# Tuning a minibinder against the USG-1 protein homolog

A phenylalanine sits in a loop of the USG-1 protein homolog (usg) from Azotobacter vinelandii, right beside a second one, on a surface otherwise rich in polar and charged residues. This site was the target for a helical minibinder of 97 residues.

Target sequence: MSPAIDIAIVGATGTVGAAIVEILEERDFPVGQLHLLASPASAGKSVSFKGRNLRVKSIEAFDFAQVRLVFFAAGQAVTRQYASQARAAGCMLVDLSGALPLQQAPRVVAEVNPQVLEKLEAPCQVTSPASQVVALALALAPLRPLVRWRHLGVTACLPVSSLGREGVAELARQTTELLNGRPPKPRFFDRQIAFNLLGRVGDSDTAGHTGLERRLVEESRQVLDAPELKISVTCLMAPVFFGDSLSLAVQASQAIDPSAVRAALERAPGLELIEPDDCPTVIGDAVGQDVAYVGRVRTGVDDACELDLWIASDNVRKGSALNAVQLAELLIKQGR

Starting binder: SEDELMQLIYRFIHIWFIAFRLMRQGDKEGAIKKLEEAKKIFEEIKRLDPSNPEIKELVKKIDELIEEVKRGDPNALEKVEELLTELFEIFHELMDS

Each variant was made from the best design so far, the incumbent. All structures and outcomes here are model predictions, and none has been checked by experiment.

## 1. Aromatic rings at positions 92 and 96

The first variant changed histidine 92 to tryptophan and aspartate 96 to tyrosine, both in the binder's fourth helix. The starting design could not be placed reliably on the target, so their original partners were unknown.

Predicted affinity was lower, and both swaps were dropped. The placement remained uncertain, leaving no contacts to explain why.

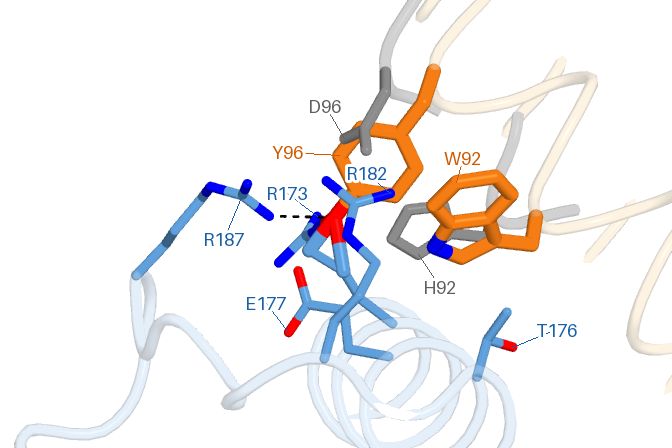
Histidine 92 to tryptophan and aspartate 96 to tyrosine, with old side chains in gray, new ones in orange, and target residues including Arg173, Thr176 and Glu177 in blue. Throughout, dashed lines are the polar contacts of just the one model drawn; the text goes by what most predictions agree on, which may be fewer bonds.

## 2. Phenylalanine at 14, serine at 89

This variant paired histidine 14 to phenylalanine, in the binder's first helix, with glutamate 89 to serine, in the fourth. Neither original residue had known contacts.

Again predicted affinity came out lower, so the starting design stayed. No dependable binding geometry emerged, and neither swap could be singled out.

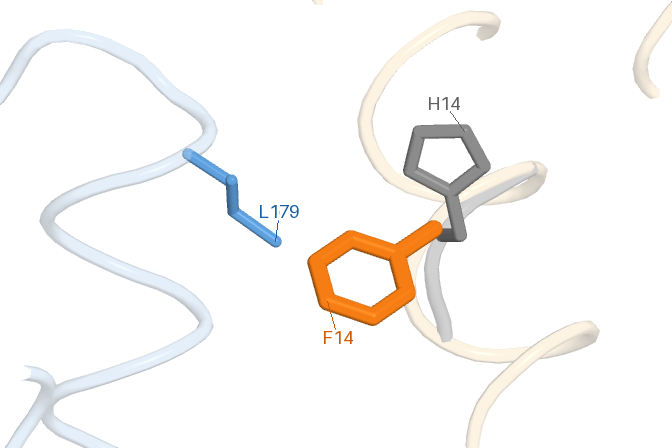
Histidine 14 to phenylalanine near target Leu179, with the old binder superimposed on the new pose.

## 3. Lysine at 14, glutamate at 92

Next came histidine 14 to lysine and histidine 92 to glutamate, replacing two residues whose partners were still undefined.

Predicted affinity was far higher, and this variant became the incumbent. The binder now had a well-defined position. Its Lys14 lay against target Phe242 and Val287 and formed a salt bridge with Asp314. Its Glu92 rested on target Thr176, close to the similarly charged Glu177. The salt bridge plausibly helped anchor the first helix, although this variant alone could not divide the credit.

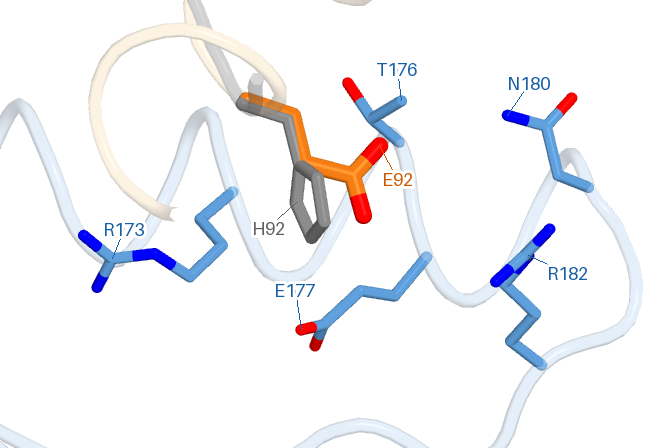
Histidine 92 to glutamate, with target Arg173, Thr176, Glu177, Asn180 and Arg182.

## 4. Asparagine at 13

In the binder's first helix, Ile13 nestled against target Phe241 and Phe242. The swap was isoleucine 13 to asparagine.

The result was much lower predicted affinity, and isoleucine stayed. The binder could no longer be placed with confidence. A polar amide was probably a poor partner for two hydrophobic rings.

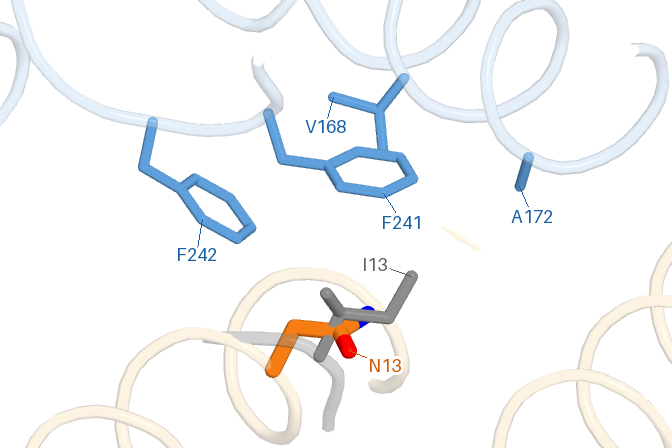
Isoleucine 13 to asparagine, with target Val168, Ala172, Phe241 and Phe242.

## 5. Tryptophan at 13

Changing isoleucine 13 to tryptophan put a much larger side chain at the same contact with the phenylalanine pair.

Predicted affinity was about the same, so the incumbent held. Trp13 touched only Phe242, which binder Phe17 stopped touching. Elsewhere, binder Arg21 gained a hydrogen bond to the backbone of target Ile283. Such gains and losses may have balanced.

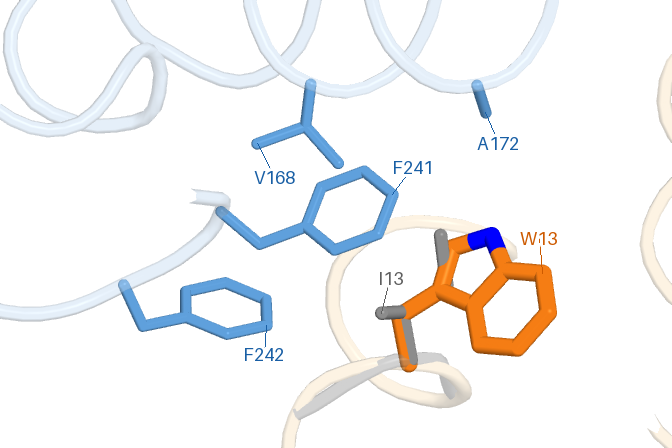
Isoleucine 13 to tryptophan beside target Phe241 and Phe242.

## 6. Serine at 89

Glutamate 89 to serine now appeared alone. The glutamate had only grazed target Thr176 and Asn180.

Predicted affinity hardly moved, and the swap was not kept. Serine brushed the same residues just as lightly, suggesting that this peripheral position contributed little.

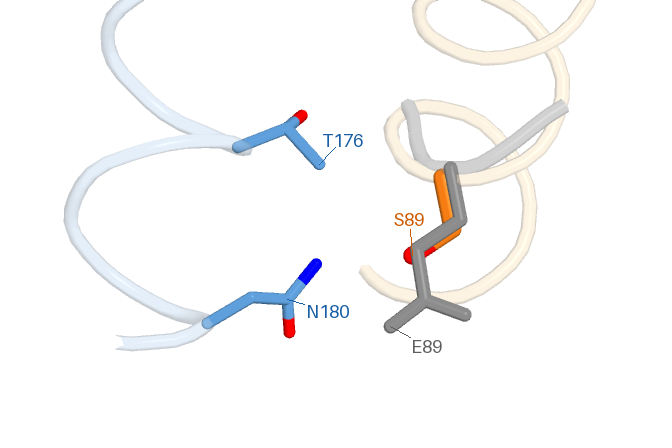
Glutamate 89 to serine, with target Thr176 and Asn180.

## 7. Leucine at 13

Isoleucine 13 to leucine kept the size of the side chain facing target Phe241 and Phe242 but moved its branch point.

This gave higher predicted affinity and a new incumbent. Leucine touched the same rings, so the contacts did not explain the gain. It may have fitted them more comfortably, and it generally suits a helix better than isoleucine does.

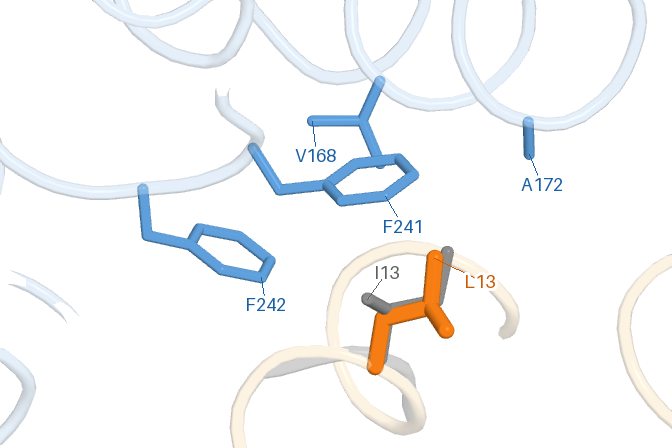
Isoleucine 13 to leucine among target Val168, Ala172, Phe241 and Phe242.

## 8. Phenylalanine at 13

Leucine 13 to phenylalanine replaced the aliphatic partner of the target's phenylalanine pair with another ring.

Predicted affinity was far lower, and leucine remained. The binder lost its well-defined placement. Size alone was an unlikely cause, since the larger tryptophan had been tolerated. Shape may have mattered, but there were no reliable contacts to show how.

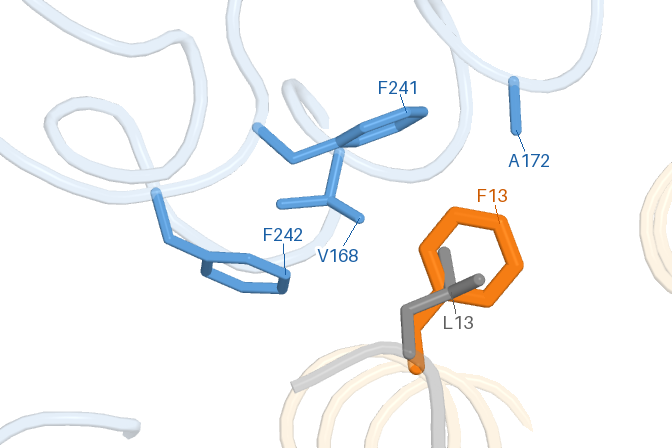
Leucine 13 to phenylalanine next to target Phe241 and Phe242.

## 9. Glutamine at 14

Binder Lys14 leaned on target Phe242 and Val287 while pairing with Asp314. This variant changed lysine 14 to glutamine.

With much lower predicted affinity, it was set aside. Glutamine kept the Phe242 contact but lost Val287 and the salt bridge. Binder Asp3 also lost its bridges to target Lys45 and Arg165. The likely lesson was that position 14 needed a positive charge facing Asp314.

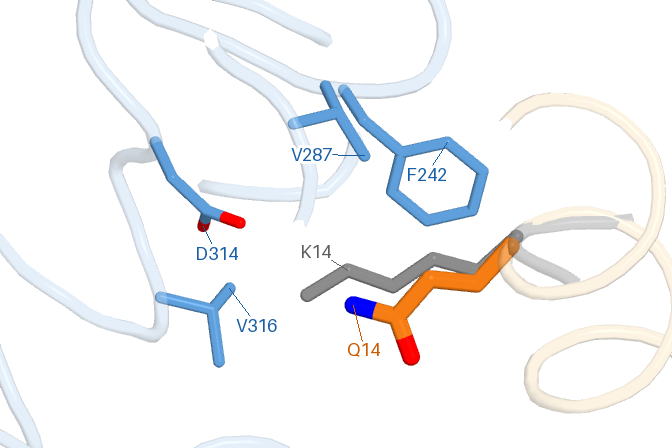
Lysine 14 to glutamine, with target Phe242, Val287, Asp314 and Val316.

## 10. Glutamate at 6

Early in the binder's first helix, Met6 lay across target Arg165, Glu166 and Ala169. The swap was methionine 6 to glutamate.

Predicted affinity stayed roughly level, and methionine was retained. Glutamate kept the same neighbors but brought negative charge near Glu166. Among other shifts, binder Glu2 gained a salt bridge with target Arg187, perhaps offsetting that repulsion.

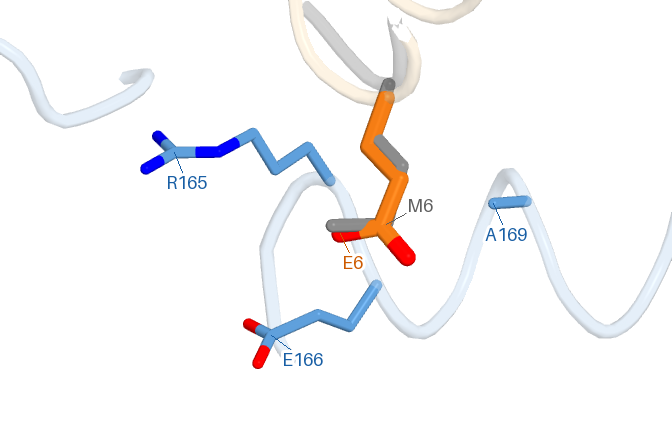
Methionine 6 to glutamate, with target Arg165, Glu166 and Ala169.

## 11. Arginine at 14

Lysine 14 to arginine altered the charged group of the residue that contacted target Phe242, Val287 and Asp314.

Predicted affinity was higher, making this the incumbent. Arginine gave up Val287 but kept Phe242 and the Asp314 salt bridge, while binder Ile18 gained contact with target Gly288. Arginine's broad guanidinium group may have engaged the aspartate better, outweighing polar contacts lost elsewhere.

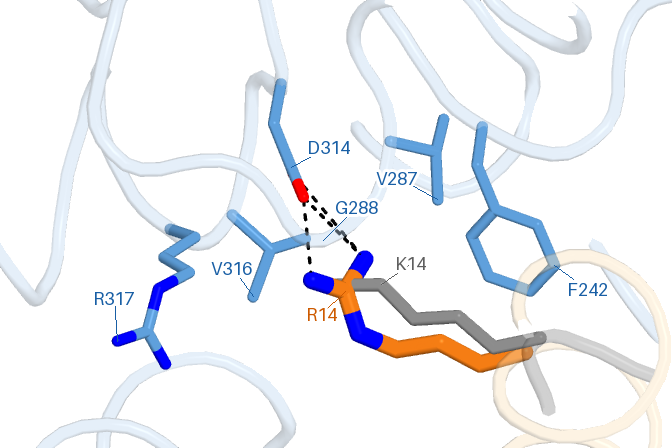
Lysine 14 to arginine, with target residues including Phe242, Val287, Gly288 and Asp314.

## 12. Tyrosine at 21

Further along the first helix, binder Arg21 rested on target Gly284, Asp285 and Gln289 and hydrogen-bonded to the Val287 backbone. This variant changed arginine 21 to tyrosine.

Predicted affinity ended up far lower, so arginine stayed. Tyrosine still touched the loop but lacked the hydrogen bond. Binder Leu13 also lost target Phe242, and binder Ile18 lost target Val287. Arginine's backbone bond, and perhaps its charge near Asp285, probably helped seat the helix.

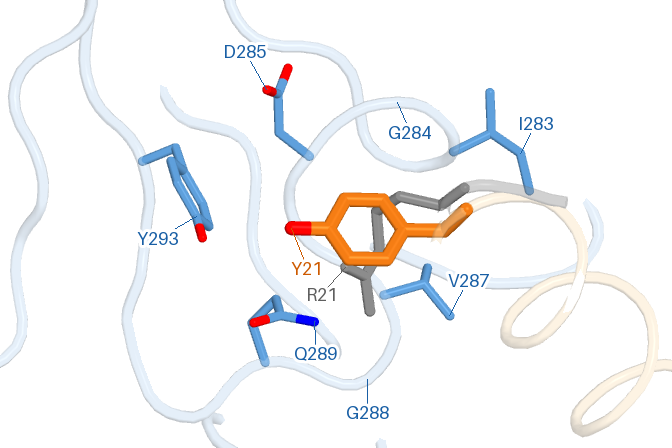
Arginine 21 to tyrosine, with target residues including Gly284, Asp285, Val287 and Gln289.

## 13. Aspartate at 6

Methionine 6 to aspartate placed a short acid where the binder met target Arg165, Glu166 and Ala169.

The incumbent stood, as predicted affinity was essentially unchanged. Aspartate kept Arg165 and Ala169 but no longer reached Glu166. With both acids tolerated, methionine's hydrophobic character appeared dispensable.

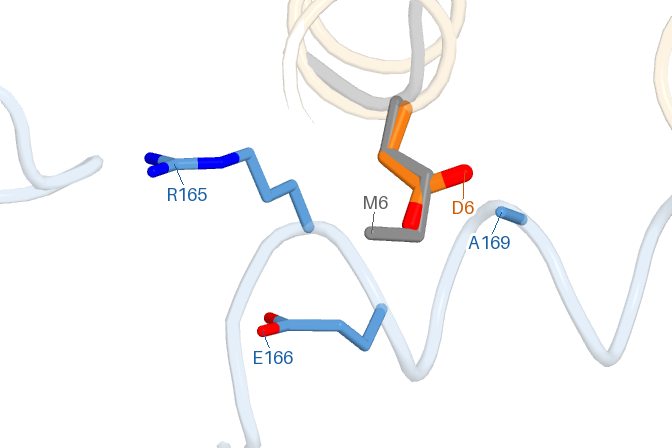
Methionine 6 to aspartate beside target Arg165, Glu166 and Ala169.

## 14. Isoleucine at 6, tyrosine at 88

Methionine 6 to isoleucine came with phenylalanine 88 to tyrosine. Met6 had touched target Arg165, Glu166 and Ala169. Phe88, in the binder's fourth helix, had sat against target Ala172, Thr175 and Phe241, with a backbone hydrogen bond to Thr176.

Together they gave much lower predicted affinity, and neither was kept. Ile6 lost Glu166, while Tyr88 retained Phe241 and the hydrogen bond but lost Ala172 and Thr175. The added hydroxyl may have fitted poorly, although neither swap was tested alone.

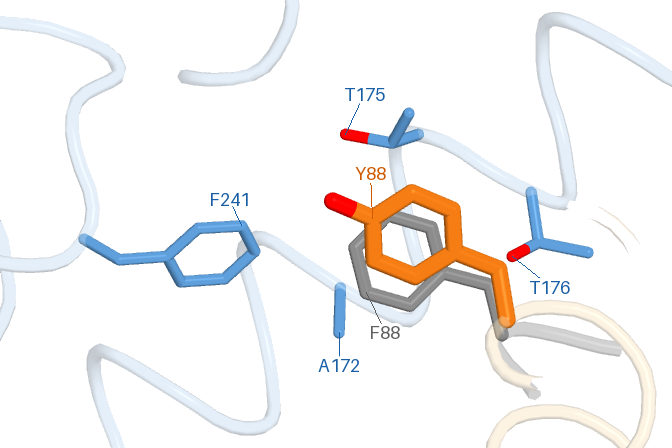
Phenylalanine 88 to tyrosine, with target Ala172, Thr175, Thr176 and Phe241.

## What this target wants

The best design was variant 11, whose predicted affinity was far higher than that of the start. It carried isoleucine 13 to leucine, histidine 14 to arginine and histidine 92 to glutamate.

Final binder: SEDELMQLIYRFLRIWFIAFRLMRQGDKEGAIKKLEEAKKIFEEIKRLDPSNPEIKELVKKIDELIEEVKRGDPNALEKVEELLTELFEIFEELMDS

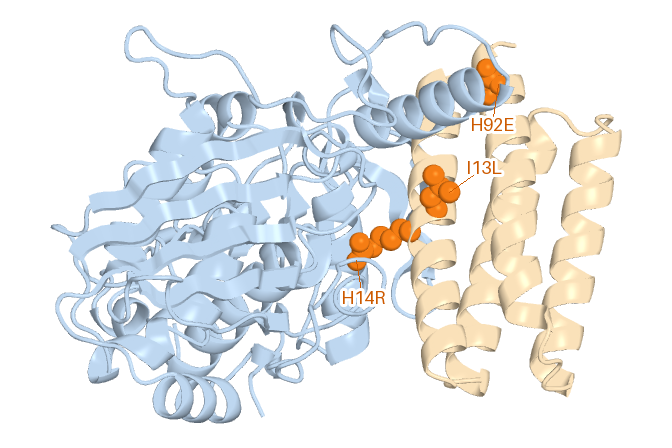
The final complex, with the target in pale blue, the binder in pale orange and side chains that differ from the start as orange spheres.

The predictions favored hydrophobic cover for the target's Phe241 and Phe242, supplied by binder Tyr10, Leu13, Phe17 and Phe88. They also favored a positive charge at binder position 14, preferably arginine, facing target Asp314, and arginine at 21 to reach the neighboring loop's backbone. Binder Asp3, Glu92 and Asp96 paired with basic target residues in the final model, though their individual contributions were untested.

Binder positions 6 and 89 tolerated the single swaps tried. The predictions argued against asparagine or phenylalanine at 13, removing the charge at 14, tyrosine at 21, and combining isoleucine at 6 with tyrosine at 88.